The target is amicyanin from Nocardiaceae.

Target sequence: MKALGLLAALSITLAATACSTSTTPAAPAEPAAENQVTVADRMFTPQSLTITAGETVTWVFADRAMAHNVVADDKSFRSELMQSGQFTHTFDTAGTYTYHCTPHPDMTATIIVEP

Starting nanobody, numbered sequentially like the target: QVQLVESGGGLVQAGGSLRLSCAASGNISSRALMGWYRQTPGSQRELVATILIFGGEFAGNTNYVDSVKGRFTISGDNAKNTVYLQMSSLKPEDTAVYYCNLLNIRSGRGPNPRYWGQGTQVTVSS

Predicted structure:
Amino acid sequence: MKALGLLAALSITLAATACSTSTTPAAPAEPAAENQVTVADRMFTPQSLTITAGETVTWVFADRAMAHNVVADDKSFRSELMQSGQFTHTFDTAGTYTYHCTPHPDMTATIIVEP
Amino acid sequence: QVQLVESGGGLVQAGGSLRLSCAASGNISSRALMGWYRQTPGSQRELVATILIFGGEFAGNTNYVDSVKGRFTISGDNAKNTVYLQMSSLKPEDTAVYYCNLLNIRSGRGPNPRYWGQGTQVTVSS
């Protein structure tokens, strides 16, 4: 009657000893569907871009000499003037959005937002 | 293909300084944007600073998020294809993983390819 066997549970705590920059090479897949417009050389490229409602467009400013902005014709979005940098806007509502550059009014483009 | 190798992260006291480096290799376009983003847990990556590459060389065209203006400086070394982020007057809210980024600006159709480094931790203690 009564023998208490002490079961010592050996918890093996594997301490991660790697403090170095060892990286899992999960290189991010190149974003084939990133919604970009390049702003340079008095052009928006592409001049027409189609996206789905809820998506974000990134305008990439890459002009060494001239500042540009992105100004919606319906005034729903507006960037600062930039020579280089980025501006983003998320389009939640389907529709056609025309826009221009303030100092270059012939510099125009369109975002088409599908439901 | 472009590869980005970051270095220079670590632990620093508030008010201190760090310099991040990012060496780029591979097919870098004659026009590109290079720079730094940062991310805290539960948030999207935030743009920190950019520098323009034009004619295959770092141009003087830079841009900064307002929260780092006057404290951070982005610069480039053409001989090493390396961008630096000199961080000064560091605050606890600067604590994040910092990612180097390069965006090749294409002259033709299609999206501009974007490349990321693996990230380097910056921790600012009070």

All structures and outcomes here were computed, and none was confirmed by experiment.

## Trial 1

In the Tyr115→Leu variant, predicted binding was weaker than in the starting design. Neither side chain made a steady contact with the target from this CDR3 position, so the contacts did not explain the loss.

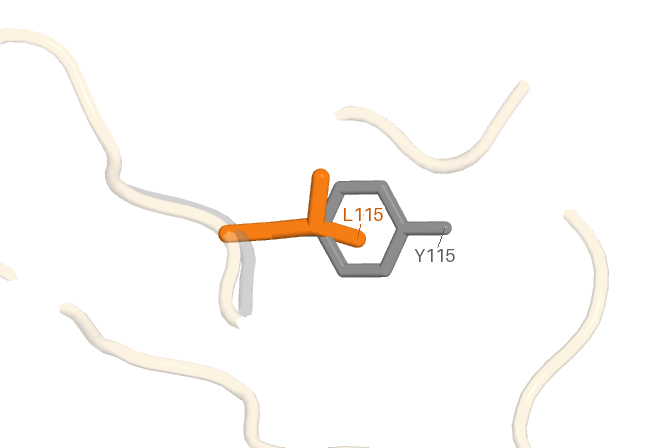
Tyr115→Leu, with the old side chain gray and the new one orange; target residues, blue in these close-ups, are too distant to appear. Only one of the repeated predictions is pictured each time, with dashes for its possible hydrogen bonds; only those that persist from model to model count as bonds in the text.

## Trial 2

The mutant carrying Leu52→His and Asn112→Leu looked like a large step backward in predicted binding, and could not be reliably placed on the target. In CDR2, Leu52 had rested against the target's Ala62 and Arg64. In CDR3, Asn112 had hydrogen-bonded to the target's Gln36 and Thr38, which a leucine side chain cannot do. Either mutation could have been responsible.

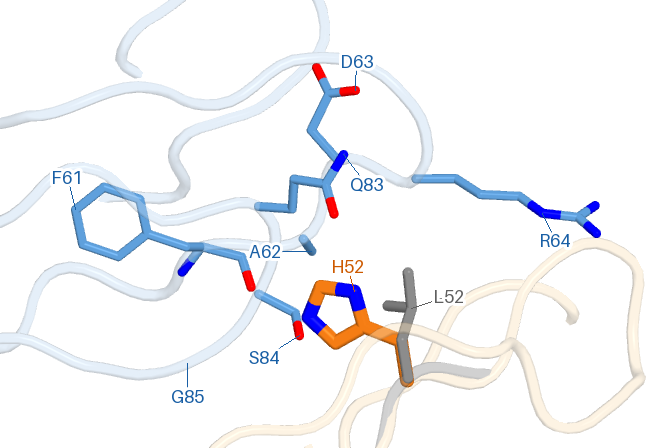
Leu52→His near target residues Ala62, Arg64 and Ser84.

## Trial 3

Leu52→Gly was predicted to stabilize binding and was carried forward. Gly52 only grazed the target's Ser84, but the nanobody shifted. Its Phe54, already against the target's Arg64, now also reached Ala62, Asp63 and Ser84, while its Asn61 let go of Arg64. Removing the leucine probably gave the aromatic ring room to settle.

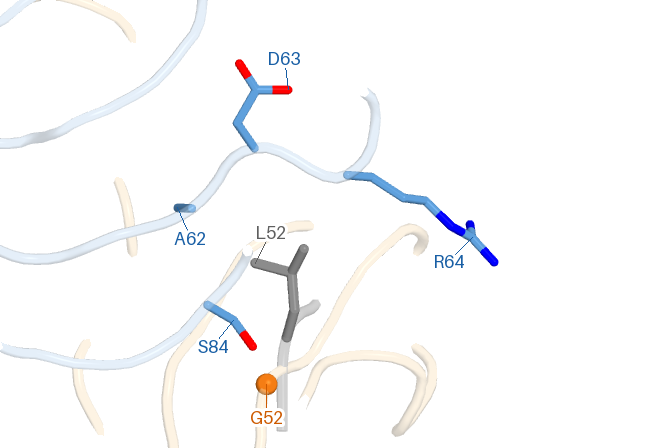
Leu52→Gly beside target residues Ala62, Arg64 and Ser84.

## Trial 4

Once Asn112→Thr was introduced, the modelled interaction weakened sharply, and no dependable pose emerged. Threonine is polar too, but it is shorter and branched, and probably could not reproduce the amide's hydrogen bonds to the target's Gln36 and Thr38.

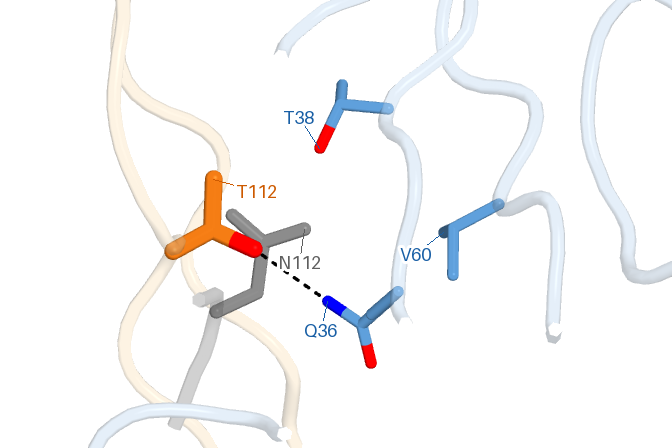
Asn112→Thr with target residues Gln36, Thr38 and Val60.

## Trial 5

The outcome of Arg31→His with Arg114→Met was a large loss of predicted binding, with the nanobody's placement uncertain. Arg31, in CDR1, had formed a salt bridge with the target's Asp41, and Arg114, in CDR3, another with its Glu34. Methionine is uncharged and histidine mostly so, which made both bridges unlikely to survive, though the effects could not be separated.

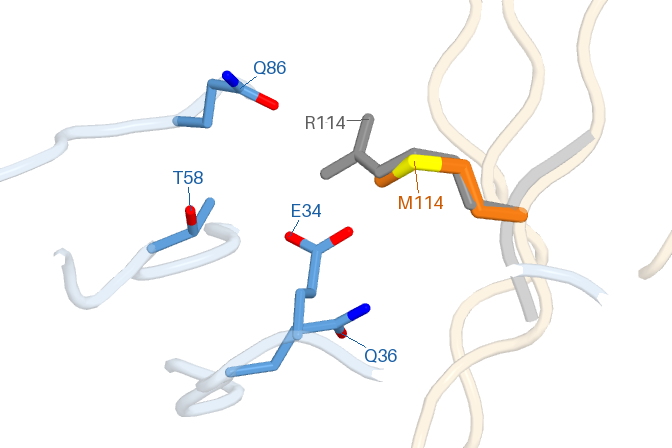
Arg114→Met near target residues Glu34 and Gln86.

## Trial 6

Asn112→Arg with Arg114→Asn left the predicted hold far looser than in the best design so far, and gave no trustworthy pose. The swap preserved overall charge but put a long cation where a small amide had met the target's Gln36 and Thr38, and a small amide where arginine had reached its Glu34 and Gln86.

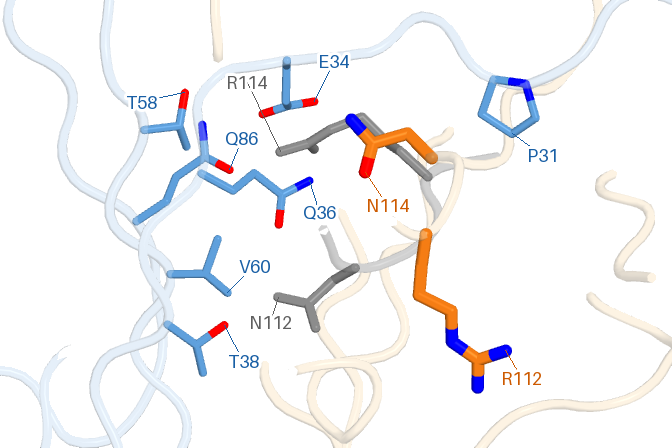
Asn112→Arg and Arg114→Asn among target residues Glu34, Gln36, Thr38 and Gln86.

## Trial 7

With Arg114→Asn alone, predicted binding was much weaker than in the best design so far. The salt bridge to the target's Glu34 and the hydrogen bond to its Gln86 disappeared, and Asn114 merely brushed its Glu30. The pose shifted, costing the binder's Asn112 a backbone hydrogen bond. Asparagine apparently offered little in return for what it removed.

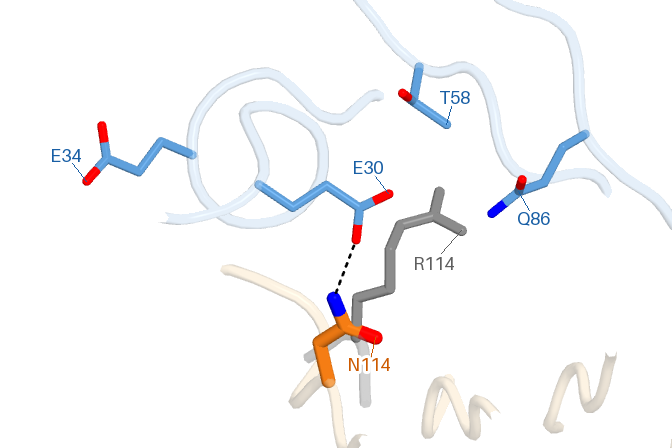
Arg114→Asn with target residues Glu30, Glu34 and Gln86.

## Trial 8

The Gly52→Ser and Ile105→Val mutant looked like a major setback in the prediction, with no convincing pose. Serine may have crowded the space that glycine had opened, or the shorter valine may have loosened CDR3's contact with the target's Ala62.

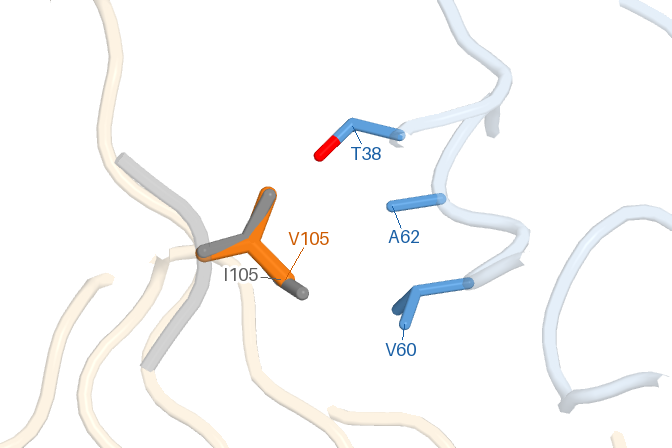
Ile105→Val near target residues Thr38, Val60 and Ala62.

## Trial 9

Phe54→Gln with Ile105→Leu was predicted to be strongly destabilizing, and the binding geometry was unresolved. Both original binder residues had touched the target's Ala62. Glutamine replaced a flat ring with a flexible polar chain, while leucine moved a branch point, and either could have spoiled the fit.

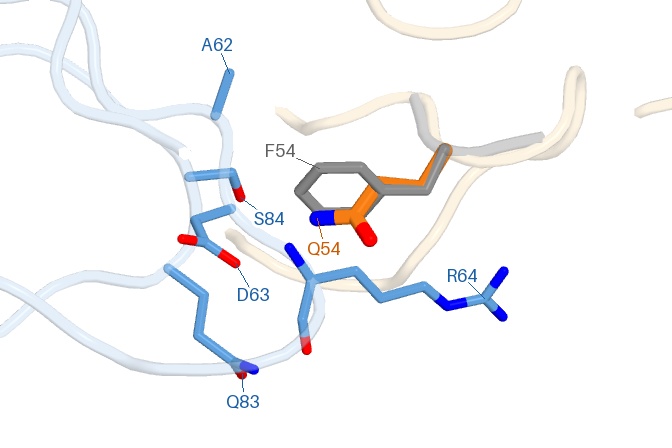
Phe54→Gln beside target residues Ala62, Asp63, Arg64 and Ser84.

## Trial 10

Once Pro113→Tyr and Arg114→Leu were introduced, the modelled interaction strengthened, and both were kept. Pro113 had made no lasting contact, whereas Tyr113 lay along the target's Glu30, Pro31 and Ala32. Leu114 gave up arginine's bonds to the target's Glu34 and Gln86, but rested on its Ala33 and formed a backbone-to-backbone hydrogen bond with its Pro31. This proline- and alanine-rich loop plausibly suited nonpolar surfaces, though the trial could not divide the credit.

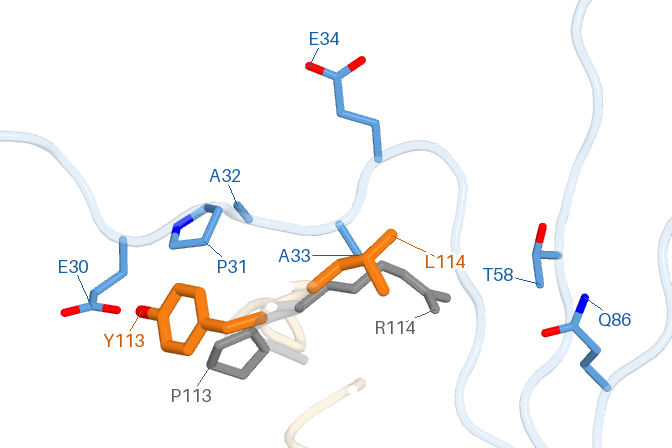
Pro113→Tyr and Arg114→Leu along target residues Glu30 to Glu34.

## Trial 11

The outcome of Asn112→Tyr was a steep loss of predicted binding, without a credible pose. Asn112 had bonded to the target's Gln36 and Thr38 and, backbone to backbone, to its Ala33. A bulky ring probably could not fit this network. With threonine also unfavorable, the position appeared to need the amide's particular size and shape.

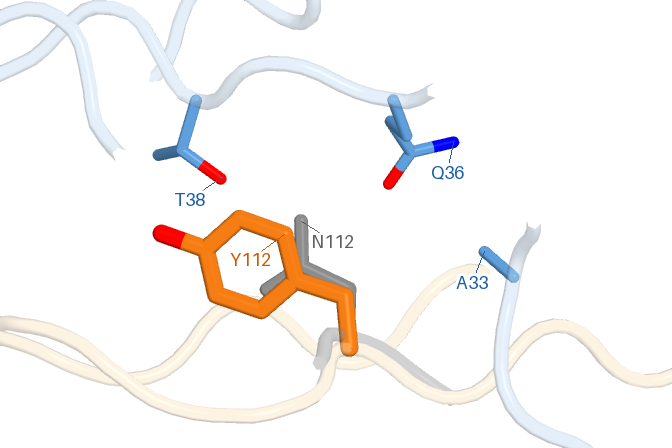
Asn112→Tyr with target residues Ala33, Gln36 and Thr38.

## Trial 12

Arg31→Lys with Phe54→Tyr left the modelled hold far looser than in the best design so far. Lys31 kept a hydrogen bond to the backbone of the target's Ala62 but lost the salt bridge to its Asp41. Tyr54 added hydrogen bonds to the target's Ser84 and Gln83 backbone, while losing touch with its Asp63. The lost bridge was a plausible cause, but so was the cost of stripping water from the new hydroxyl.

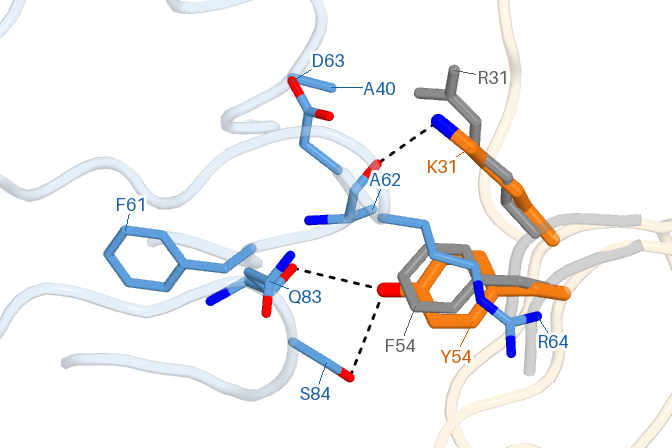
Arg31→Lys and Phe54→Tyr around target residues Ala62, Asp63, Gln83 and Ser84.

## Trial 13

In the variant with Phe54→Leu and Ile105→Thr, predicted binding was far weaker, and the pose was unreliable. Leucine offered less surface than the ring that had spanned the target's Ala62 to Arg64 and Ser84. Threonine put a hydroxyl where isoleucine had met the target's nonpolar Val60 and Ala62. Either could have undermined the packing.

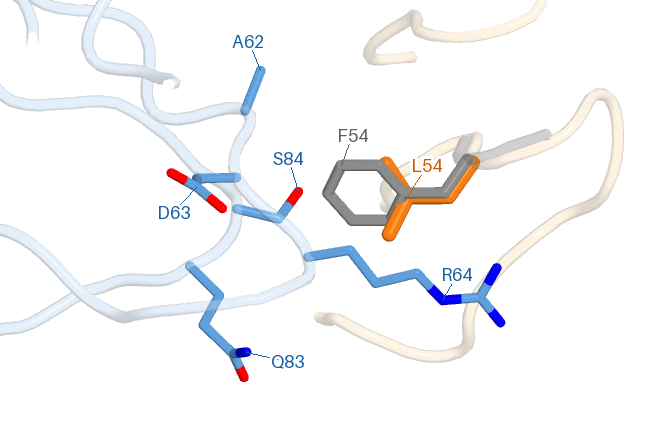
Phe54→Leu near target residues Ala62, Asp63, Arg64 and Ser84.

## Trial 14

The reversion Leu114→Arg looked like a large step backward in predicted binding. Arginine did not recover its old salt bridge. Its backbone bonded to the target's Glu30 instead of Pro31, and the target's Ala33 lost contact with both this position and the binder's Asn112. With Tyr113 present, leucine therefore mattered, probably by keeping CDR3 aligned with the target loop.

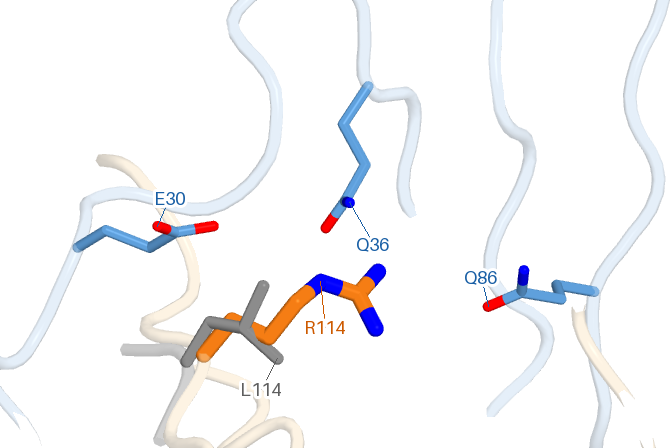
Leu114→Arg with target residues Glu30, Gln36 and Gln86.

## Trial 15

Thr50→Ile with Gly110→Thr was predicted to stabilize binding, and both were carried forward. In CDR2, Thr50 had scarcely reached the target's Gly85, whereas the larger, nonpolar Ile50 packed against it. In CDR3, Thr110 met the target's Thr45 and Pro46, where glycine had made no steady contact. The binder's Phe54 lost touch with the target's Ser84, while its Asn61 gained hydrogen bonds there and to Gln83. Either mutation may have helped by filling unused space.

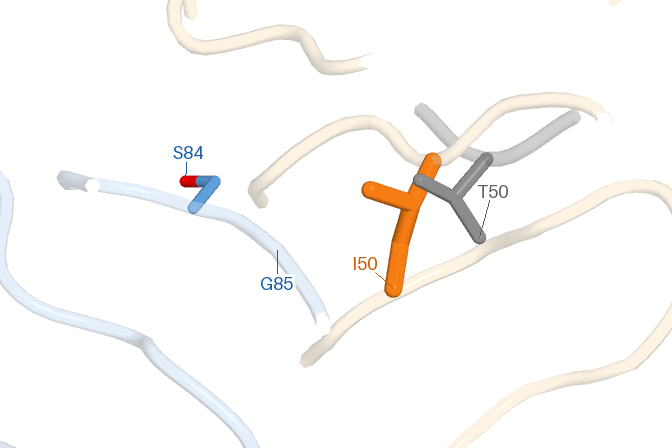
Thr50→Ile beside target residues Ser84 and Gly85.

## Trial 16

Once Gly52→Thr and Phe54→Ile were introduced, the modelled interaction weakened greatly, and no clear pose remained. Threonine added bulk where its removal had helped, and isoleucine replaced the ring lying on the target's Ala62, Asp63 and Arg64. The two effects could not be told apart.

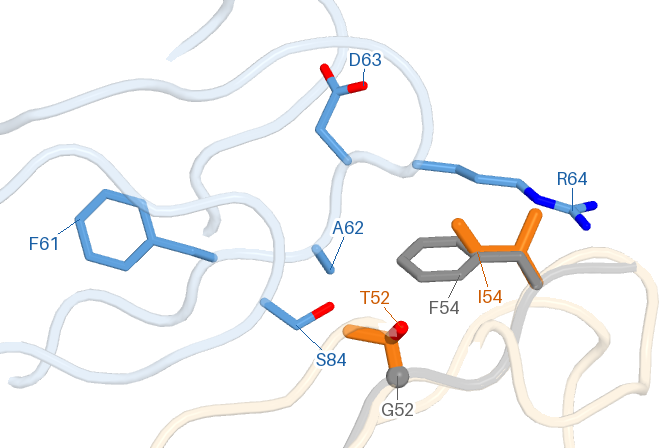
Gly52→Thr and Phe54→Ile near target residues Ala62, Arg64 and Ser84.

## Trial 17

The outcome of Phe54→Lys was a large loss of predicted binding, with the pose in doubt. Lysine could in principle have paired with the target's Asp63, but it also brought positive charge near the target's Arg64. This single mutation suggested that the uncharged ring suited the site much better.

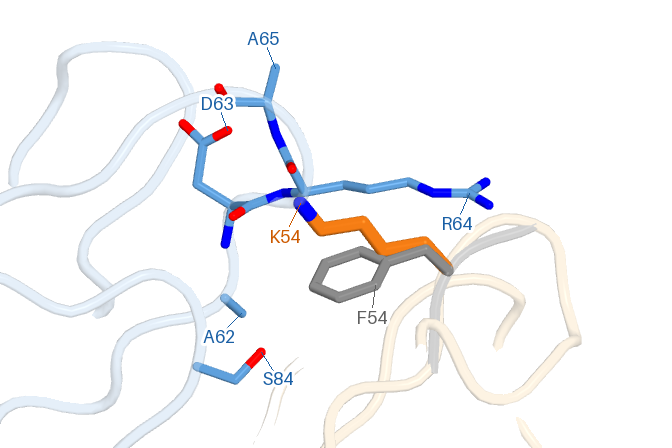
Phe54→Lys among target residues Ala62, Asp63 and Arg64.

## What the predictions favor

The best design came from trial 15 and carried Thr50→Ile, Leu52→Gly, Gly110→Thr, Pro113→Tyr and Arg114→Leu. It was predicted to bind far better than the start, with a confidently modelled interface.

Final sequence: QVQLVESGGGLVQAGGSLRLSCAASGNISSRALMGWYRQTPGSQRELVAIIGIFGGEFAGNTNYVDSVKGRFTISGDNAKNTVYLQMSSLKPEDTAVYYCNLLNIRSGRTPNYLYWGQGTQVTVSS

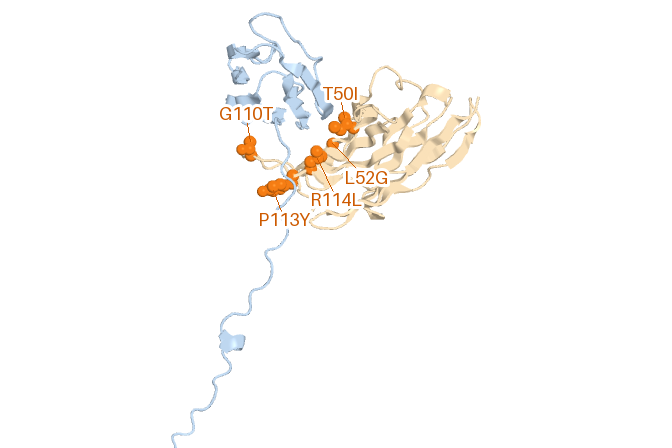
The whole final complex, with the target pale blue, the binder pale orange and the mutated side chains as orange spheres.

The predictions favor a binder with phenylalanine at 54 against the target's Ala62 to Arg64, glycine nearby at 52, and asparagine at 112 bonding to the target's Gln36 and Thr38. They favor Tyr113 with Leu114 along the target's Glu30 to Ala33, and keeping Tyr115, which finally also met that loop.

The evidence is less direct for the binder's Arg31 opposite the target's Asp41, for its Ile105, and for Ile50 and Thr110 as added packing, since these only changed in pairs. The binder's Asp66 sits near the target's like-charged Glu80, a possible repulsion that was never tested.

The predictions argue against replacing Asn112, putting positive charge at 54, restoring bulk at 52, or returning to arginine at 114 once Tyr113 is present.